Researcher: The site on this crossover junction endodeoxyribonuclease poses a mixed chemical problem. Its largely helical surface sets lysines, arginines and acidic residues around exposed nonpolar side chains, so an antibody Fv must cover the greasy parts while accommodating both kinds of charge.

Target: MKRTLCFSGLPWPGVQLSQNGRSHWAKKAALTKNARKAAAYLCRSALDGPLPVLKAGTKLNVRLIVLPPDNRRRDESNMIERCKAYYDGIADALELDDCLFHHREQIWLEPKKPGNICIEIDWEEEE

Starting Fv: VH: EVQLVQSGAEVKKPGESLKISCKGSGYDFTYSFIGWVRQMPGKGLEWMGIIYPSTSDIRYSPSFQGQVTISADKSITTAYLQWSSLKASDTAMYYCARLELIPPDDQPLLWGQGTLVTVSS VL: DIVMTQTPLSSPVTLGQPASISCRSSQSLDSRFNKWFFSWLQQRPGQPPRLLIYEVSNRASGVPDRFSGSGAGTDFTLKISRVEAEDVGVYYCMQELYRPWTFGGGTKVEIK

This is the structural model for those sequences.
Amino acid sequence: MKRTLCFSGLPWPGVQLSQNGRSHWAKKAALTKNARKAAAYLCRSALDGPLPVLKAGTKLNVRLIVLPPDNRRRDESNMIERCKAYYDGIADALELDDCLFHHREQIWLEPKKPGNICIEIDWEEEE
Amino acid sequence: EVQLVQSGAEVKKPGESLKISCKGSGYDFTYSFIGWVRQMPGKGLEWMGIIYPSTSDIRYSPSFQGQVTISADKSITTAYLQWSSLKASDTAMYYCARLELIPPDDQPLLWGQGTLVTVSS
Amino acid sequence: DIVMTQTPLSSPVTLGQPASISCRSSQSLDSRFNKWFFSWLQQRPGQPPRLLIYEVSNRASGVPDRFSGSGAGTDFTLKISRVEAEDVGVYYCMQELYRPWTFGGGTKVEIK
């Protein structure tokens, strides 16, 4: 049985959230932690009813719905990397220790400041 | 400087409407949760509800669902708590509190100064 | 709803002596991220609450090192190693992970 969860309002990921960023490690760690907490909270808030019963290693299909802040060209694979803290937050919200994210094709919307990320998640549940 | 500044004390009669405000400054208002907390005279703290300004998502505590309205105006970085018809039992101190999701500081939870609402005949 | 039960309700303490405040949640808060949203607040007489301890054990900015927090599961503790006059007030535990957010009933610390 396929379940779907969608939530929005995630801040536009800053350069400091990229795995290849060059920020001071302590500042980067704090920003990463806050992004992870935001995603966990928003994901859990979007969940109706009790936590789904998911096994360790459950594969989550993820679609980024991207509202960029401007018309600058951006790399889709870099966007996946910039949102890593958000995926960690989803795993936290669903109480998953190790899960695999399968990235579906992204949807890119018309630019609007300050930018926003919406995430759609789906997975298979045992009946 | 990071601040939450609430509107001033109110003295009202039962049945009147009221809207009190909480203005945030010095941080990114859009991506921080704002909660409203009631403290009745001589009592503890009660969570009333929370708003996420980015999406205008509002979650009320069950005790307050339908009793108050929470809102925000991102353009002036202000959250609101509103009653359509006050009761004497609404006499309390009301606090706004900010939960910081992307910190400018070391204060993941910041409180406003409070707004005293007195409702009496 | 998660009920947060504090003990004692009142803690009269001699200046310079330790104080210990317990908070018990009605459900386990053991989770990957639950500790992120467990806090202790201090409310001095006539003042708004202020954040004292966040994430179970981290002191907020400007909080003296005589304050410490610990705990896991359902049981959490705030300790004041040496109570000073300025520590008089009511202390609350708070969880903000599960809706609705809930507070403990409060513990009044006062000087004997």
């Amino acid at each position: 049985m396929k379940r779907t969860l969608c939530f929005s309002g995630l801040p536009w990921p800053g350069v400091q959230l990229s795995q290849n960023g060059r920020s001071h490690w302590a500042k980067k760690a704090a920003l990463t932690k806050n992004a992870r907490k935001a995603a966990a909270y928003l994901c859990r808030s979007a969940l109706d009813g009790p936590l789904p019963v998911l096994k360790a290693g459950t594969k989550l299909n993820v679609r980024l719905i991207v509202l960029p802040p401007d018309n600058r060209r951006r790399d889709e694979s870099n966007m996946i990397e910039r949102c890593k803290a958000y995926y960690d937050g989803i795993a936290d919200a669903l109480e998953l220790d190790d899960c695999l994210f399968h990235h579906r094709e992204q949807i890119w919307l018309e630019p609007k400041k300050p930018g926003n990320i919406c995430i759609e998640i789906d997975w298979e549940e045992e009946e | 400087e990071v601040q939450l500044v609430q509107s001033g004390a109110e003295v009202k009669k039962p049945g009147e409407s009221l809207k009190i405000s909480c203005k945030g400054s010095g941080y990114d208002f859009t991506y921080s949760f704002i909660g409203w907390v009631r403290q009745m005279p001589g009592k503890g703290l009660e969570w009333m509800g929370i708003i996420y300004p980015s999406t205008s998502d509002i979650r009320y505590s069950p005790s307050f669902q339908g009793q108050v309205t929470i809102s925000a105006d991102k353009s002036i970085t202000t959250a609101y708590l509103q009653w359509s018809s006050l009761k004497a039992s609404d006499t309390a101190m009301y606090y706004c509190a900010r939960l910081e999701l992307i910190p400018p500081d070391d204060q993941p939870l910041l409180w406003g100064q409070g707004t005293l609402v007195t409702v009496s005949s | 709803d998660i009920v947060m039960t504090q003990t004692p309700l009142s803690s009269p303490v001699t200046l310079g002596q330790p104080a210990s405040i317990s908070c018990r949640s009605s459900q386990s808060l053991d989770s990957r991220f639950n500790k992120w949203f467990f806090s202790w607040l201090q409310q001095r007489p006539g003042q708004p609450p202020r954040l004292l301890i966040y994430e179970v054990s981290n002191r907020a900015s400007g909080v003296p090192d005589r304050f410490s927090g610990s705990g896991a599961g359902t049981d959490f503790t705030l300790k004041i190693s040496r109570v000073e006059a300025e520590d008089v007030g009511v202390y609350y535990c708070m969880q903000e992970l599960y809706r609705p957010w809930t507070f403990g009933g409060g513990t009044k610390v006062e000087i004997k």

Modeller: All structures here are computer-generated, and every binding outcome is predicted from them rather than measured. H: and L: mark the antibody's heavy and light chains, target residues carry no prefix, and numbering is sequential along each chain.

Researcher: Does the L:R32Y design show enhanced affinity over the starting sequence?

Modeller: No, predicted affinity is diminished. L:R32 sits near the like-charged R36, but it forms a salt bridge with D92, rests against D97 and hydrogen-bonds to the L96 backbone. Tyrosine cannot be placed reliably; losing the charge pair is a plausible cost.

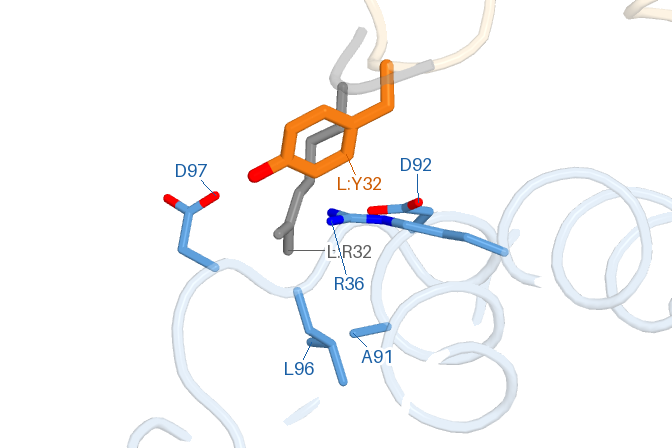
L:R32Y near R36, D92, L96 and D97, with the old side chain gray, the new one orange and target residues blue. Dashes in these pictures mark polar contacts in a single prediction; some don't hold up in repeat predictions, and the text doesn't count them.

Researcher: Is the design with H:Y31H, H:F33M and L:S31N predicted to bind more strongly?

Modeller: No, it appears to bind more weakly. H:Y31 lies against G9, P11 and P114 and hydrogen-bonds to the G115 backbone, H:F33 covers Y41 and L42, and L:S31 grazes E95. The new arrangement is uncertain, and no single edit can take the blame.

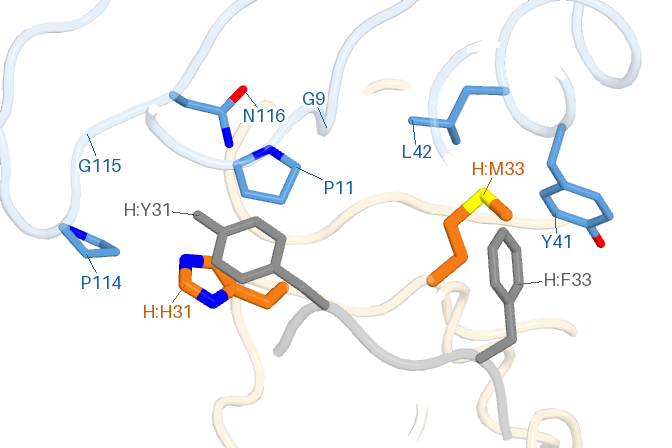
H:Y31H and H:F33M with G9, P11, Y41, L42, P114 and G115.

Researcher: With H:F33Y, L:W36Y and L:R99L, is binding tightened or loosened?

Modeller: Seemingly neither, as modelled. H:Y33 still covers Y41 and L42, L:Y36 keeps tryptophan's contact with K37 but not R36, and L:L99 gives up a hydrogen bond to the S45 backbone. New contacts elsewhere, with N34, R44 and E95, may compensate. These edits are not kept.

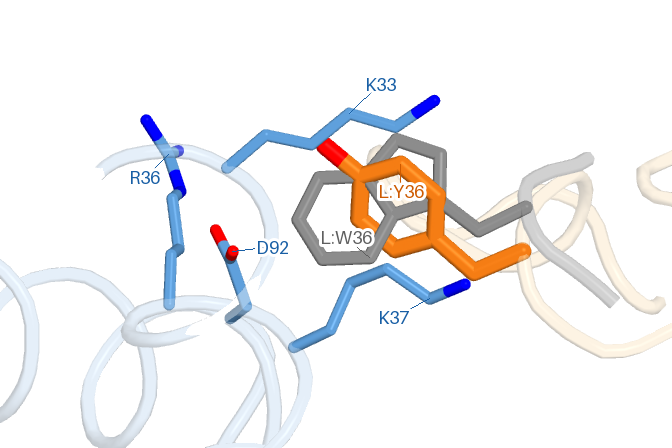
L:W36Y with K33, R36, K37 and D92.

Researcher: What's the binding verdict on H:Y52W?

Modeller: Unfavorable: weaker predicted binding. H:Y52 fits against G9 and L42 and hydrogen-bonds to the G9 backbone. Tryptophan has no dependable placement, and its larger ring system may be too bulky here.

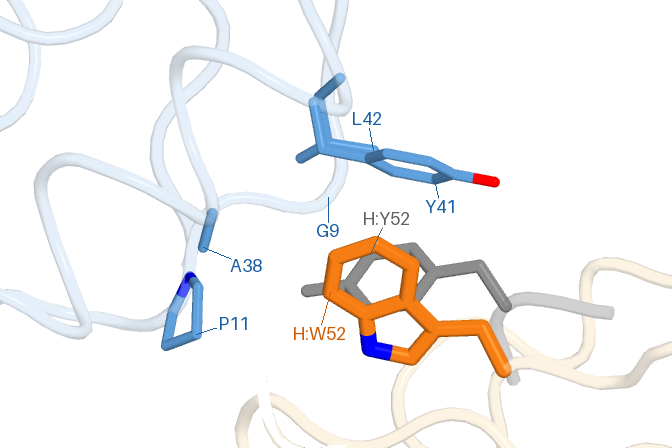
H:Y52W with G9, P11, A38, Y41 and L42.

Researcher: How does L:W36Q alter the interaction with the target?

Modeller: The computed interaction is diminished. L:W36 lies against R36 and K37, whose long, positively charged side chains suit an aromatic face. Glutamine's position is unresolved, but it offers no such face.

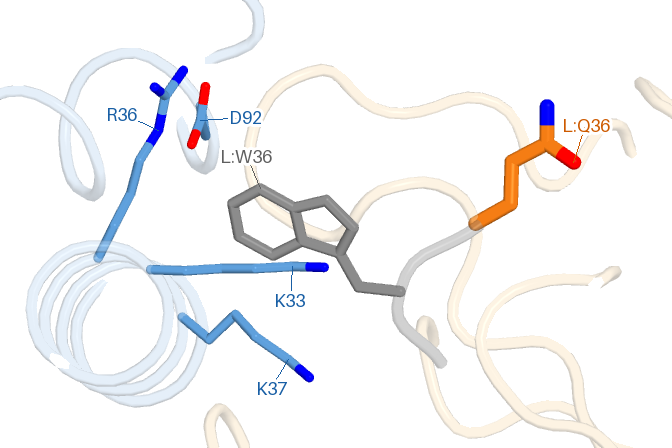
L:W36Q laid onto the earlier design's pose, with K33, R36, K37 and D92.

Researcher: Does L:W36D push affinity up or down?

Modeller: Down, in the prediction. Aspartate could in principle pair with R36 or K37, but no trustworthy pose supports that. Since glutamine also loses ground and tyrosine is tolerated alongside other edits, I infer a preference for a ring.

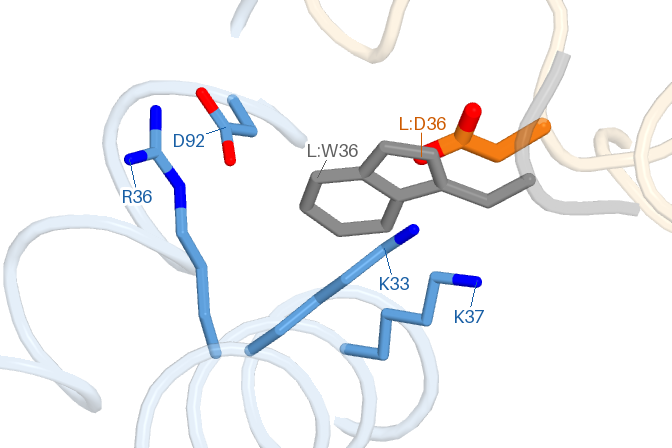
L:W36D with K33, R36, K37 and D92.

Researcher: Does L:E55W enhance affinity over the parent sequence, which is still the starting Fv?

Modeller: No, predicted affinity is greatly diminished. L:E55 forms salt bridges with both K33 and K37. Where tryptophan would settle is unclear, but a neutral ring cannot replace those two charge pairs.

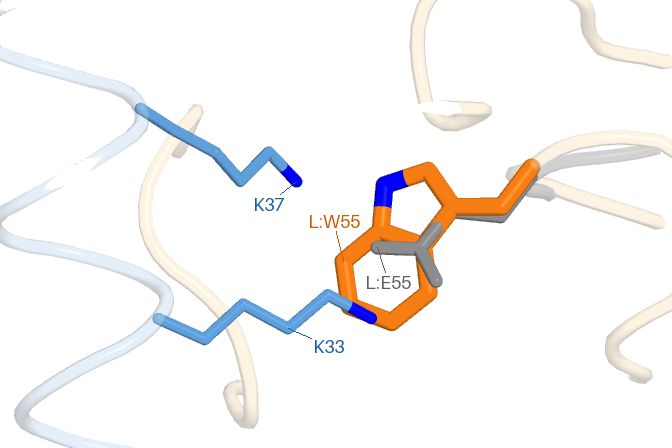
L:E55W laid onto the earlier design's pose, with K33 and K37.

Researcher: Is the H:L101T design predicted to bind more strongly?

Modeller: No, more weakly, it appears. H:L101 makes a nonpolar contact with A38 on the helical face. Threonine's contacts are uncertain; being shorter and more polar, it may cover that alanine less well.

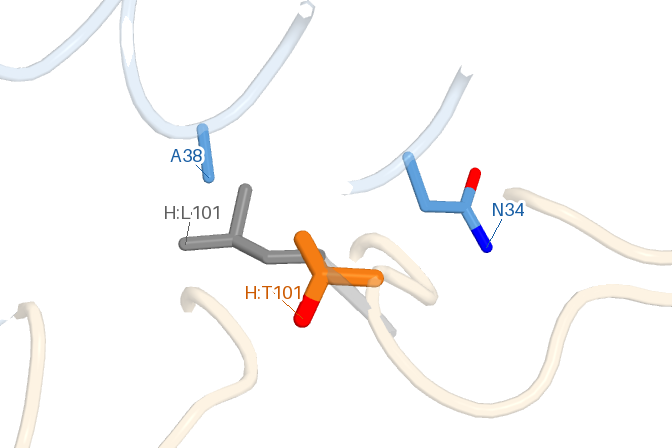
H:L101T with N34 and A38.

Researcher: With H:Y52L, is binding tightened or loosened?

Modeller: Seemingly neither, by the prediction. Leucine loses tyrosine's packing and hydrogen bond at G9 and only brushes L42, while L:S31 settles against E95. That hydrogen bond therefore looks dispensable. The parent sequence stays.

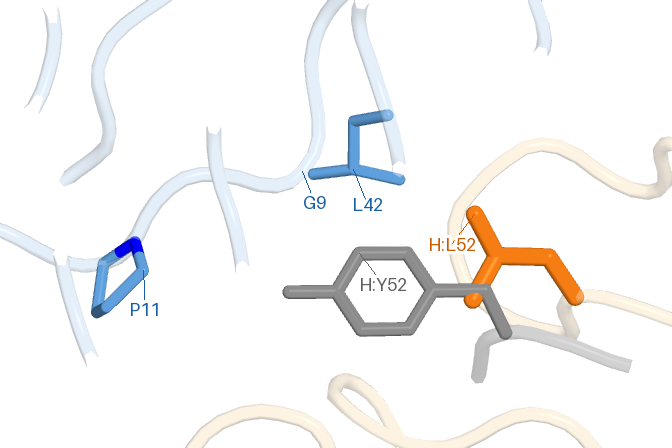
H:Y52L with G9, P11 and L42.

Researcher: What's the verdict on L:E96P?

Modeller: Favorable: much stronger predicted binding, and this becomes the parent sequence. Both glutamate and proline only graze Y41, so direct contact doesn't explain it. Elsewhere, L:F33 gains packing against Y41 and R44, and L:W36 against D92. Proline may shape the light chain's third binding loop so that the first sits better, or removing the charge may help.

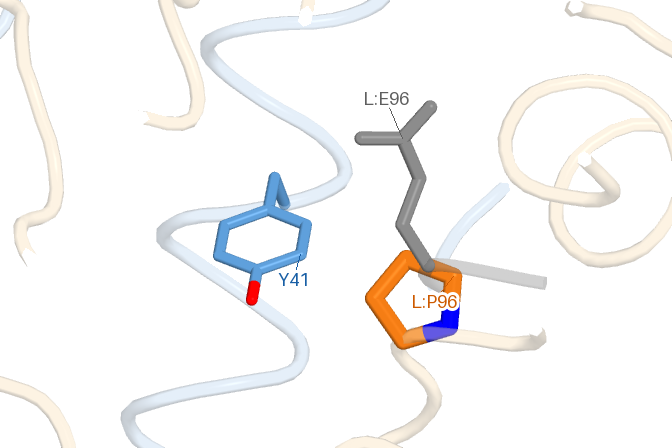
L:E96P with Y41.

Researcher: State how L:S31G alters the interaction.

Modeller: The modelled interaction is diminished. In the current parent sequence, L:S31 sits against E95 and hydrogen-bonds to it. Glycine has no hydroxyl, makes no lasting contact and may also loosen the loop.

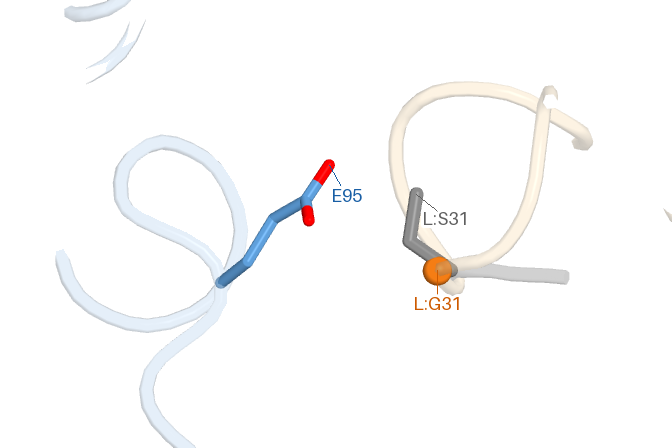
L:S31G with E95.

Researcher: In your view, does H:E100P move affinity up or down?

Modeller: Down, as computed. Neither residue touches the target consistently. H:S54 gains a hydrogen bond to the G9 backbone while L:R99 loses one to the L47 backbone, a trade that leaves the result unexplained. Proline may constrain this loop unfavorably.

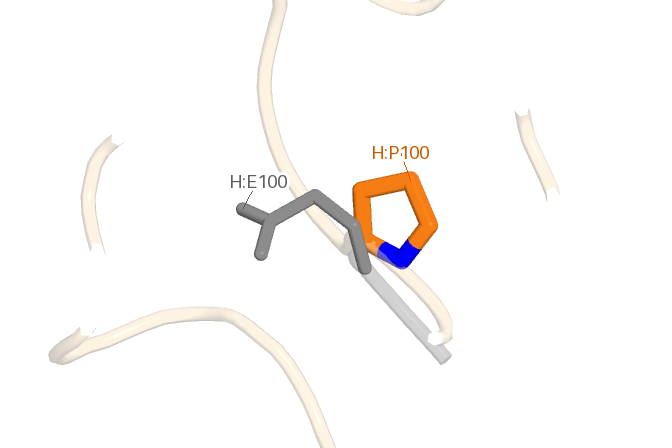
H:E100P, with no target residue close enough to be drawn.

Researcher: Does combining H:Y31L, L:N34F and L:F37G enhance affinity over the parent sequence?

Modeller: No, expected affinity falls sharply. H:L31 retains the P11 contact, and L:F34 meets A40 where asparagine only skims R44 and E95. L:G37, however, gives up phenylalanine's packing against K37 and Y41. L:R32 gains a salt bridge with D97, but L:F33 loses R44, L:E55 loses K33, and L:W101 loses its hydrogen bond to Y41. I suspect the missing ring, though nothing isolates it.

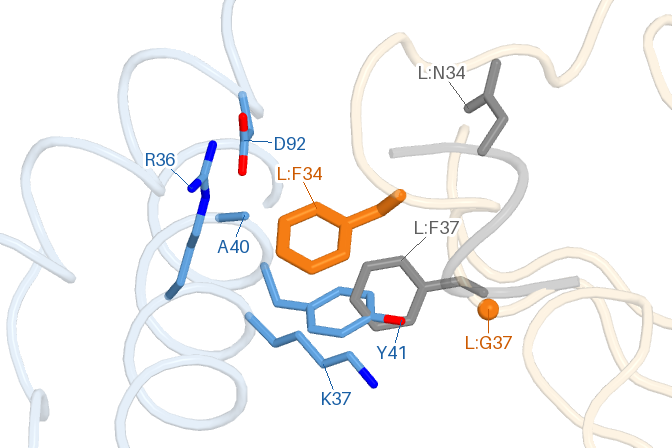
L:N34F and L:F37G with K37, A40 and Y41, the old binder laid onto the new pose.

Researcher: Is the H:I102F design predicted to bind more strongly?

Modeller: Yes, it appears to, and it becomes the parent sequence. Isoleucine rests only against P11, whereas phenylalanine also reaches Q16, N34, A35 and A38. That wider coverage seems to outweigh losing the hydrogen bond between L:W101 and Y41.

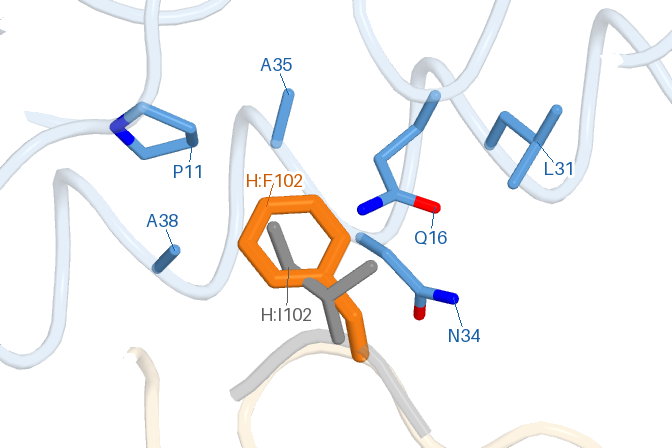
H:I102F with P11, Q16, N34, A35 and A38.

Researcher: With H:Y52F, H:F102I and H:P103T, is binding tightened or loosened?

Modeller: Tightened, by the look of the prediction, and all three carry forward, undoing the previous edit. H:F52 keeps the G9 and L42 packing without tyrosine's hydrogen bond, and H:S54 now bonds to the G9 backbone. H:I102 retains only P11 from phenylalanine's packing, but its backbone hydrogen-bonds to N34. So does the backbone of H:T103, where proline makes only glancing contact. H:L101 also gains K37, and H:P104 gains A30. Replacing proline frees a backbone NH and may let the loop reseat, but the credit belongs to the combination.

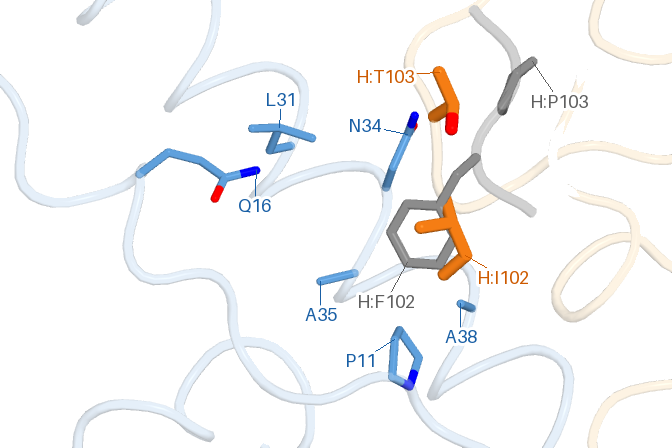
H:F102I and H:P103T with P11, Q16, N34 and A38.

Researcher: What's the binding verdict on H:F52N, L:L97E and L:Y98E?

Modeller: Unfavorable: weaker computed binding. L:E97 forms a salt bridge with R44, where leucine merely brushes Y41. But L:E98 loses tyrosine's packing against Y41 and S45 and its backbone hydrogen bond to Y41, while H:N52 trades the G9 and L42 packing for faint contact with S8 and L42. Links from H:S54 to G9, H:L101 to K37 and L:R99 to D48 also go. One new charge pair apparently cannot repay all that.

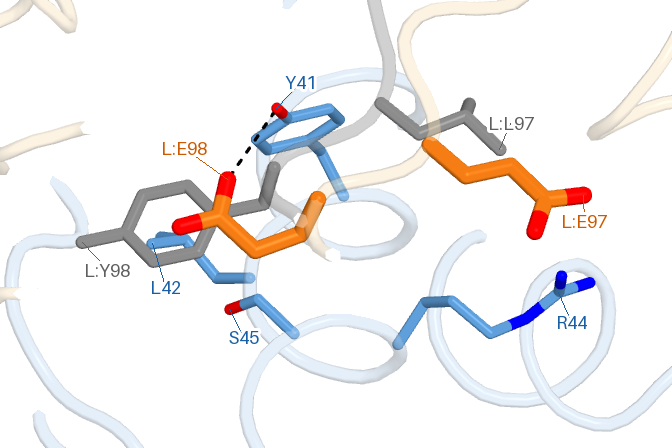
L:Y98E and L:L97E with Y41, L42, R44 and S45.

Researcher: Which design ranks best overall?

Modeller: The one carrying L:E96P, H:Y52F and H:P103T. It is predicted to bind far more strongly than the start, with a confidently modelled interface.

Its sequence: VH: EVQLVQSGAEVKKPGESLKISCKGSGYDFTYSFIGWVRQMPGKGLEWMGIIFPSTSDIRYSPSFQGQVTISADKSITTAYLQWSSLKASDTAMYYCARLELITPDDQPLLWGQGTLVTVSS VL: DIVMTQTPLSSPVTLGQPASISCRSSQSLDSRFNKWFFSWLQQRPGQPPRLLIYEVSNRASGVPDRFSGSGAGTDFTLKISRVEAEDVGVYYCMQPLYRPWTFGGGTKVEIK

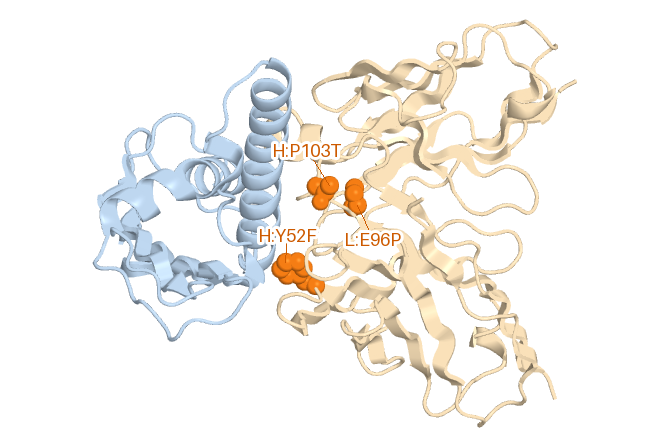
The final complex, target pale blue and binder pale orange, with side chains that differ from the start as orange spheres.

Researcher: What does this target want from a binder?

Modeller: The predictions favor aromatic and nonpolar cover around Y41, supplied by H:F33, H:L99, H:L101, L:F33, L:F37 and L:Y98. They also favor a ring at L:36 against R36 and K37, and a moderately sized hydrophobic residue at H:52 beside G9 and L42. Around that core, they favor matched polar partners: acidic L:E55 for K33 and K37, basic L:R32 for D92, and the L:S31 hydroxyl for E95.

Loop shape seems to matter too, with proline favored at L:96 but not at H:100. Near N34, phenylalanine at H:102 helps, but isoleucine together with H:T103 and H:F52 ranks higher and brings backbone hydrogen bonds. The predictions argue against tryptophan at H:52, against shrinking the packing residues to small or polar ones, and against swapping salt-bridging residues for rings, especially at L:55.